# Pairing a minibinder with a charged antitoxin surface

The site on this bacterial addiction module antitoxin poses a mixed chemical problem. Lysines and an arginine lie close to glutamates, with hydrophobic side chains scattered among them. A binder has to accommodate both signs of charge and cover nonpolar surface, while paying for any water it strips from polar groups.

Here a 67-residue helical minibinder is varied round by round, and each variant is compared with the current lead, the best design so far. Every structure and outcome comes from computational prediction, with no binding measured.

Target sequence: MTKDEPSIVAVVVTSSFKRELKDLKKRYPSIRVDLEPTIKQLEAGETPGDQISGTGYTVYKVRISNRDAKRGKSGGYRVIYYICTPLKVLLVALYSKSDRSDIPADEVKELIQQANKELETENS

Starting binder: NKKMTKEEAYIKARKDFRAMVLKWIKIMFSDEELKGMSEDELEELVYEFDPAMKKELYEIFERYYNQ

Predicted starting complex, target first:
């Protein structure tokens, strides 16, 4: 898309994602700039990163470079996102690799279930 | 490949910038935190949270004008 067209896919975030973003922003002031390209990819309908199996959902983990960190380019942030519908993606987790190495599949499943619950409340 | 005028480029850049501000406001803050804020207040909130956002307007303008 080379013109000023509406986004194809809605990117929605959970309360958990917002809390992590605010916390990480305190340590890493450039996090928005680092996340923006991935969010634009999602809005265009792309699915960056690797799919996580074993949750029962269509869910991905994407690695995002952290320009404020002194680590190599494979370090940085991880975003877990869930394909809710073909036109809606939920960002369900955000963390720095320095804080945790991974999120277990059952925890990912719980985050998605909570995200779906938040969506039902929003639609009322 | 005809360039826009500066005015046309700024109008398009301002529109894209406002959309980016509104998107990031919803990502960064809860609806409760945003309750009752005007669009100008929302823009100022984003600038306090992420000062680099202000530079984005200029970069968007440059993209339109220098295409």

In the starting model, the binder's first helix presents K23, W24, I27 and M28 to the target. Further along the binder, F49, D50, M53 and E56 gather around target K25 and R32.

## The first helix and the acids around target R32

Round 1 tries W24D in the first helix, and predicted affinity falls. The tryptophan lies against target R32, L35, E36 and I39 and hydrogen-bonds to E36, whereas the aspartate variant has no reliable placement. A likely reason is that aspartate removes a broad packing surface while bringing negative charge near a glutamate.

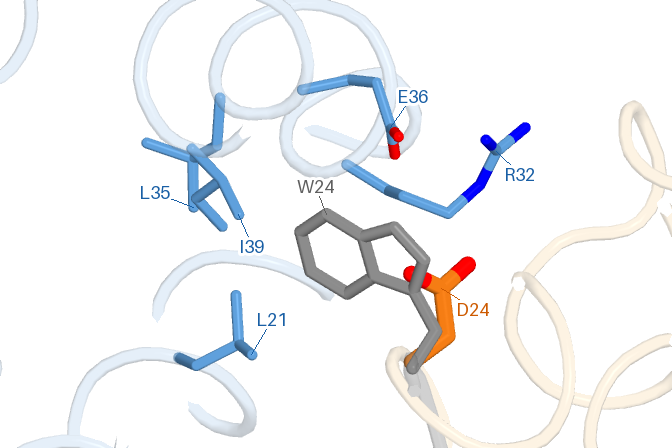
W24D laid onto the earlier pose, with the old side chain in gray, the new one in orange and target L21, R32, L35, E36 and I39 in blue. Dashes in these pictures mark polar contacts in a single prediction; a bond that most other predictions lack is treated as absent in the text.

With I27Y in round 2, the prediction is about level, and the starting design remains the current lead. Tyrosine keeps this first-helix position's contact with target V13 and also reaches I39. Meanwhile, binder M28 trades its packing against target R32 for a backbone hydrogen bond to target K22. The ring seems to fit without offering a net benefit.

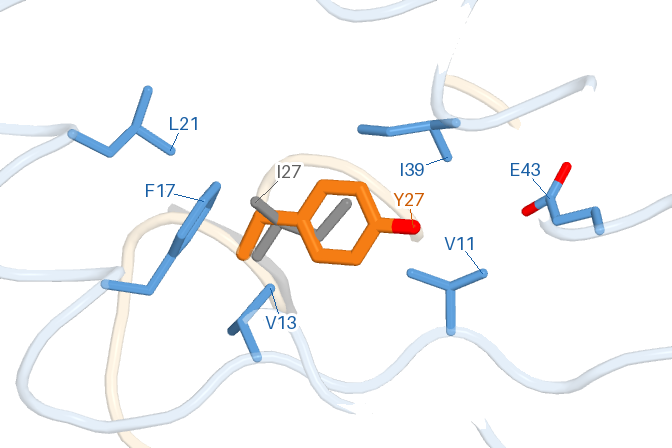
I27Y among target V11, V13, F17, L21, I39 and E43.

Round 3 makes the substitution D50Y, which comes out behind in the prediction. From the loop between the second and third helices, aspartate rests against target K25 and R32 and forms a salt bridge with the arginine. The tyrosine variant cannot be placed with confidence, perhaps because of the lost charge, the added bulk or both.

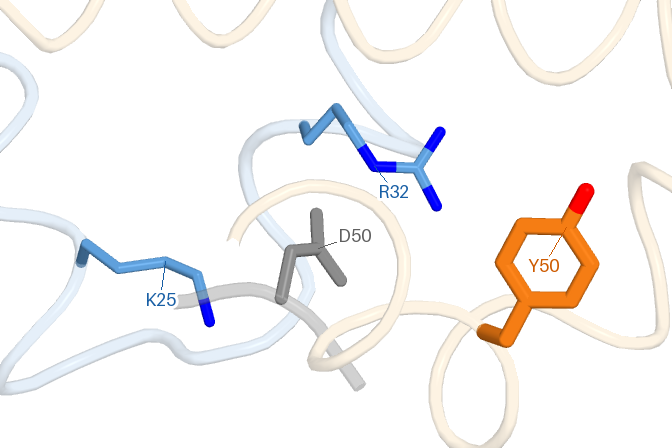
D50Y overlaid on the earlier pose beside target K25 and R32.

In round 4, E56F in the third helix lowers predicted affinity. The glutamate makes its own salt bridge to target R32, and with phenylalanine the binding arrangement becomes uncertain. Aromatic rings can stack on arginine, but that option does not appear to replace the charge pair here.

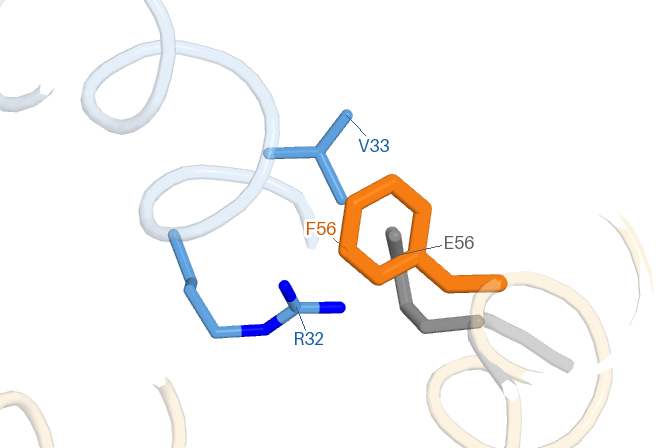
E56F on the earlier pose, near target R32 and V33.

Round 5 introduces M28V at the end of the first helix, and predicted affinity rises. Where methionine leans on target R32, valine sits against target K22, and binder F49 gains contact with target L21. The shorter side chain may let the neighboring surfaces settle together more comfortably. This variant becomes the current lead.

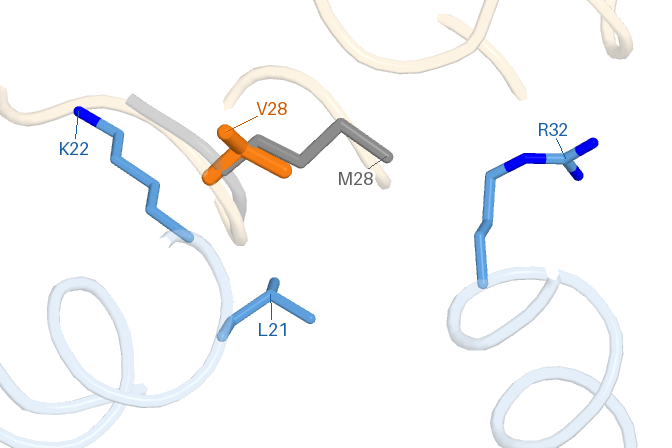
M28V with target L21, K22 and R32.

D50S, in round 6, comes out far behind the new lead in the prediction. No dependable pose replaces the one in which aspartate meets target K25 and R32. Serine is small and polar, so bulk cannot explain both this result and that of tyrosine. The missing negative charge is the more plausible common cause.

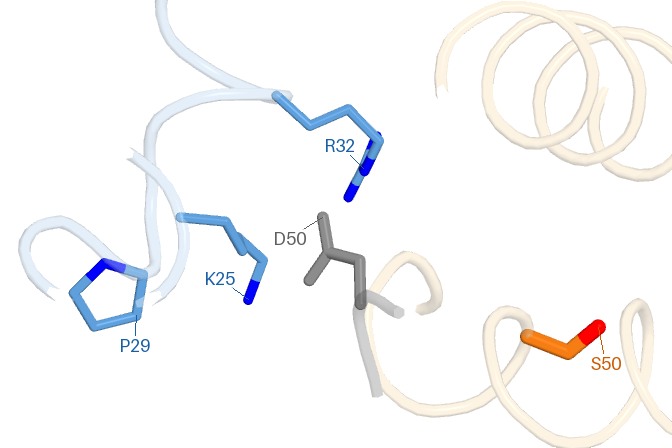
D50S superimposed on the earlier pose, with target K25, P29 and R32.

Round 7 tests E56Q, and predicted affinity falls steeply. Glutamine has nearly the shape of glutamate and can still form hydrogen bonds, but it cannot make the salt bridge to target R32. That so modest a change leaves the complex unresolved suggests that charge matters at this position too.

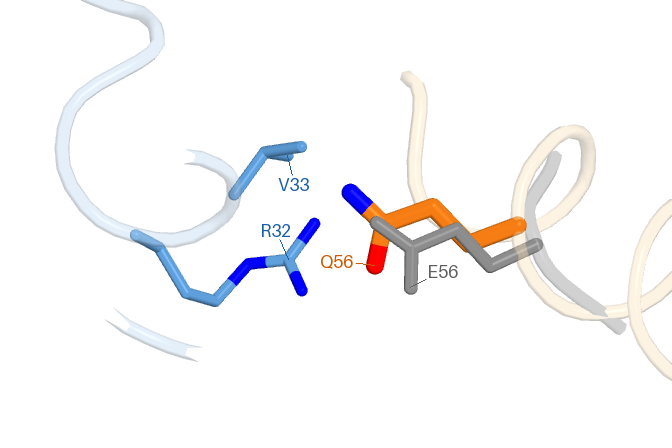
E56Q laid onto the earlier pose next to target R32 and V33.

The pair V28M/D50S in round 8 lands far behind in the prediction. It removes both the valine that meets target K22 and the aspartate that pairs with target R32, and no convincing pose emerges. D50S alone already causes a large drop, so any further cost of restoring methionine cannot be separated out.

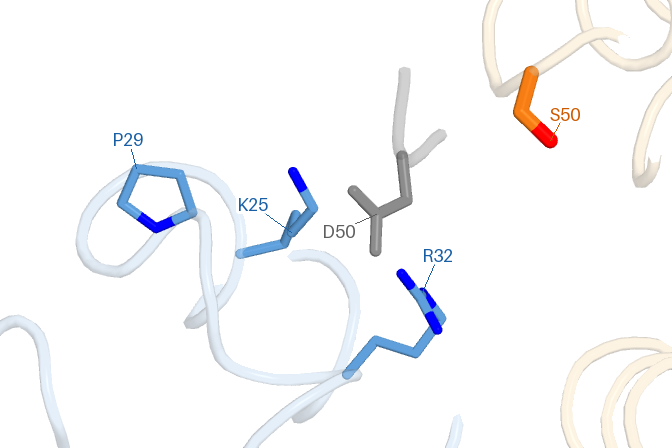
The D50S substitution on the earlier pose, with target K25, P29 and R32.

## The hydrophobic patch and its charged neighbors

Round 9 applies W24D to the lead carrying V28, and predicted affinity drops sharply. Without the indole ring across target R32, L35, E36 and I39, the binder again lacks a clear placement. Valine at position 28 apparently does not make the tryptophan dispensable.

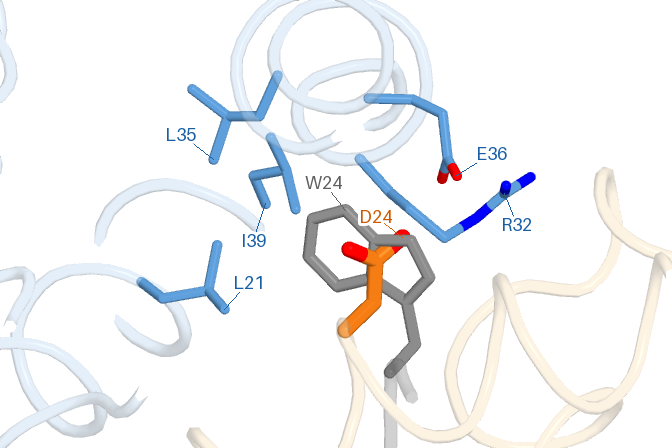
W24D overlaid on the earlier pose, facing target R32, L35, E36 and I39.

In round 10, I27W comes out behind in the prediction. Isoleucine touches target V13, while tryptophan spreads over target V11, V13, F17, L21, I39 and L91. Its neighbors change partners too: binder W24 picks up target L21 and K25 but loses L35 and its hydrogen bond to E36. Binder V28 gains target L21, and binder K23 loses its salt bridge to target E36. The large ring may win its extra contacts by pushing the helix out of a better position.

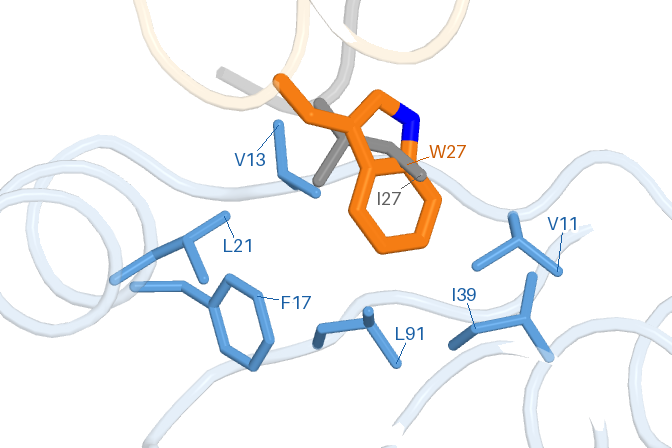
I27W among target V11, V13, F17, L21, I39 and L91.

Round 11 puts D50V in the loop, and the fall in predicted affinity is large. Valine could in principle pack against the carbon chains of target K25 and R32, as aspartate does, yet the model finds no trustworthy arrangement. Aromatic, polar and aliphatic replacements now all point toward a need for the salt bridge.

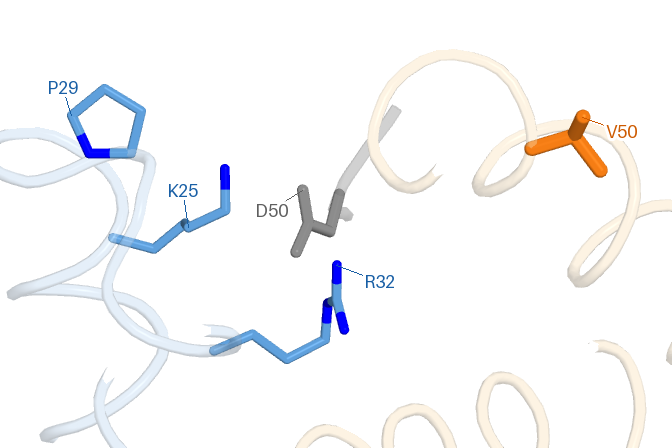
D50V on the earlier pose beside target K25, P29 and R32.

Round 12 combines K23R/W24D and ends far behind in the prediction. In the current lead, binder K23 pairs with target E36 and E43, next to the tryptophan's packing site. Arginine preserves that positive charge, but the variant has no reliable pose. Since W24D alone is enough for a large loss, this says little about arginine.

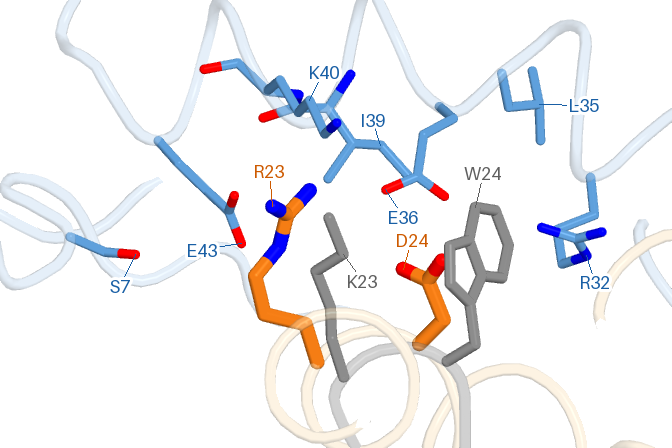
K23R/W24D laid onto the earlier pose, with target R32, L35, E36, I39 and E43.

## The periphery and the contacts around target K25 and R32

With I60R in round 13, predicted affinity rises, and the substitution joins V28 in the current lead. Neither isoleucine nor arginine makes a consistent target contact from this third-helix position, so the contacts do not explain the gain.

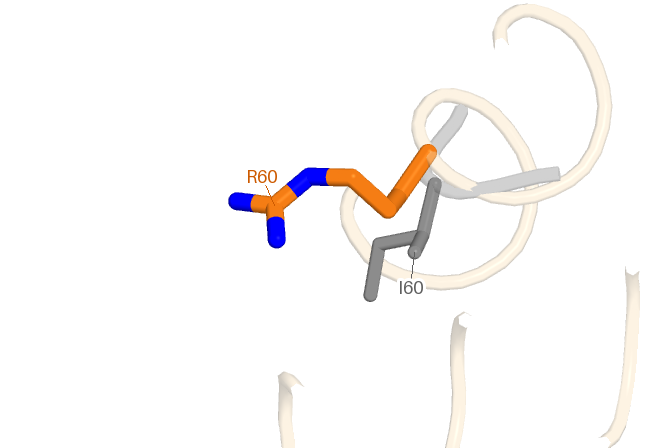
I60R with the old binder laid onto the new pose and no target residue close enough to draw.

Round 14 makes F49Q at the end of the second helix, and predicted affinity falls a long way. Phenylalanine nestles against target L21, K22 and K25, with a backbone hydrogen bond to K25. With glutamine, the binder's placement is uncertain. A lysine is hydrocarbon for most of its length, and the ring probably covers those stretches better than a flexible amide can.

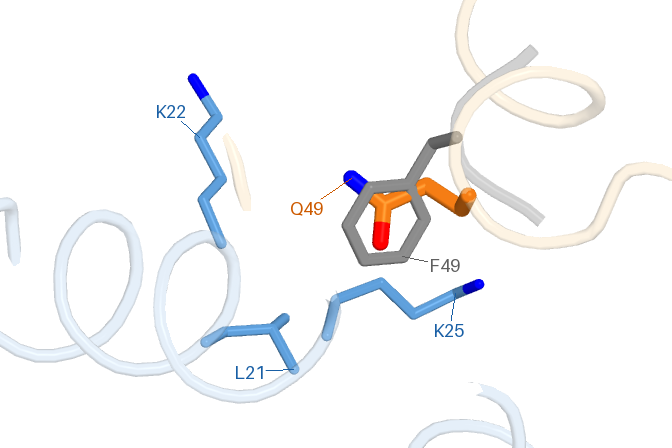
F49Q superimposed on the earlier pose, with target L21, K22 and K25.

M20N/V46M, in round 15, comes out ahead in the prediction. In the first helix, M20 only grazes target R32 and E36, whereas asparagine hydrogen-bonds to E36. In the second, V46 has no lasting target contact, and methionine just reaches target R32. Binder K23 also loses its salt bridge to target E36, and binder E56 now lies near that like-charged residue. The new hydrogen bond may help offset these costs, but neither substitution is tested alone, so the credit belongs to the pair. Both are carried forward.

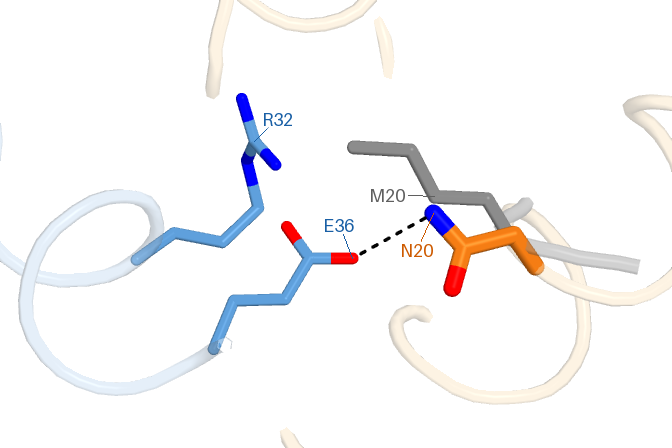
The M20N substitution beside target R32 and E36.

Round 16 tries M53A in the third helix, and predicted affinity falls. Methionine lies against target R32, which alanine hardly reaches. This suggests that the arginine is best met with nonpolar packing as well as opposite charge.

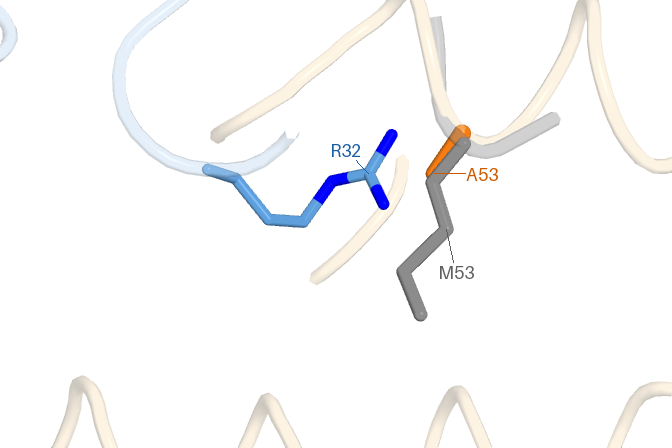
M53A next to target R32.

In round 17, F49D trails the current lead by a wide margin in the prediction. Aspartate does form a salt bridge with target K25. However, the ring's packing on target K22 and K25 disappears, along with the backbone hydrogen bond, and binder V28 loses touch with K22. Taken with F49Q, this implies that covering these lysines is worth more here than offering them a polar partner.

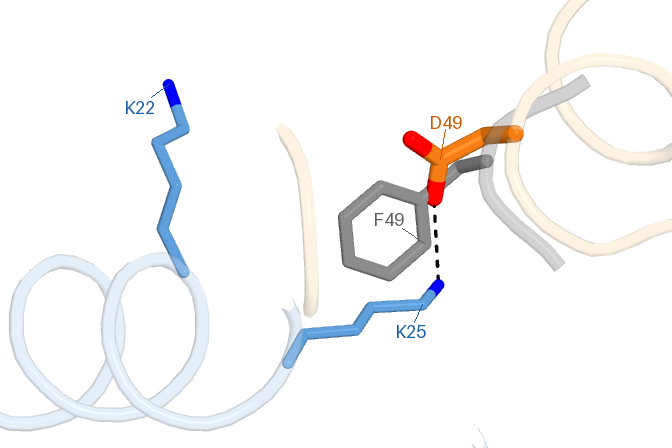
F49D with target K22 and K25.

## Along the first helix

Round 18 joins W24D/I27W, and predicted affinity falls heavily. In the current lead, W24 covers target R32, E36 and I39 and I27 meets target V13, while the variant has no well-defined binding mode. Each substitution is unfavorable alone in earlier leads, and a tryptophan one helical turn away does not seem to stand in for the one removed.

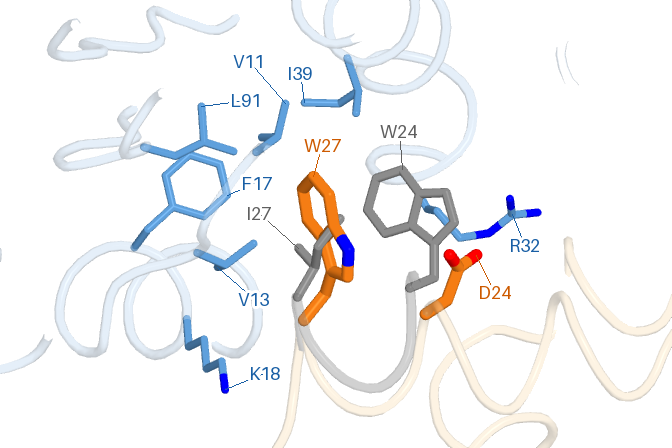
W24D/I27W with target V11, V13, F17, K18, R32, I39 and L91.

Round 19 changes the binder by F17H, which comes out ahead in the prediction and is kept. Neither side chain holds a steady contact with the target, and binder W24 loses its hydrogen bond to target E36. The contacts leave this improvement unexplained.

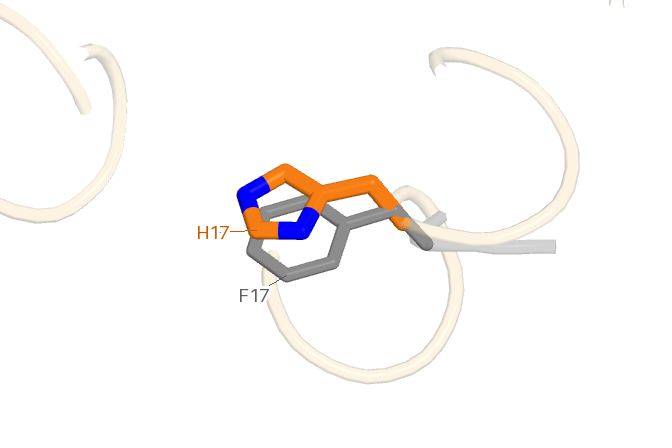
Binder F17H, with no target residue near enough to be drawn.

## What this target wants from a binder

The best design of the series carries F17H/M20N/M28V/V46M/I60R. It comes out far ahead of the start in the prediction, and its interface is modelled with confidence.

Final binder: NKKMTKEEAYIKARKDHRANVLKWIKIVFSDEELKGMSEDELEELMYEFDPAMKKELYERFERYYNQ

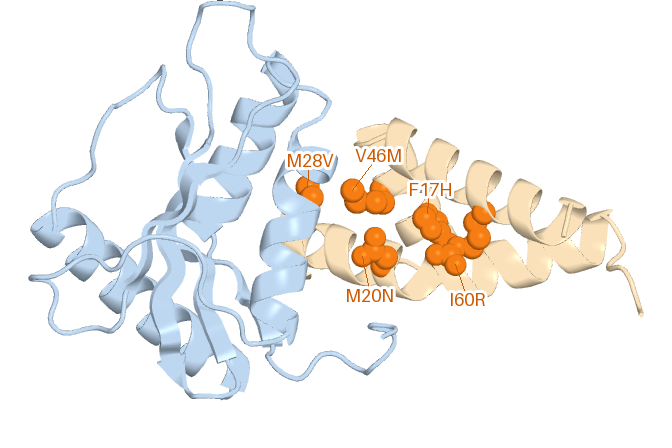
The whole final complex, with the target in pale blue, the binder in pale orange and side chains that differ from the start as orange spheres.

The predictions favor a binder that surrounds target R32 with both charge and packing: acids at binder positions 50 and 56, and a long nonpolar side chain at 53. They also favor keeping the aromatic rings of binder W24, across target R32, E36 and I39, and binder F49, against target K22 and K25.

Nearby, compact hydrophobic residues suffice. Valine is preferred to methionine at binder position 28, and isoleucine serves at 27, where tyrosine is tolerated. In the final model, binder N20, K23 and E33 add polar links to target E36, E43 and K22 respectively, though their individual worth is untested. Histidine at binder position 17 and arginine at 60 are favored for reasons the contacts do not reveal.

The predictions argue against neutralizing D50 or E56, trimming M53 to alanine, placing tryptophan at position 27, or exchanging W24 or F49 for a smaller polar residue, even one that gains a salt bridge.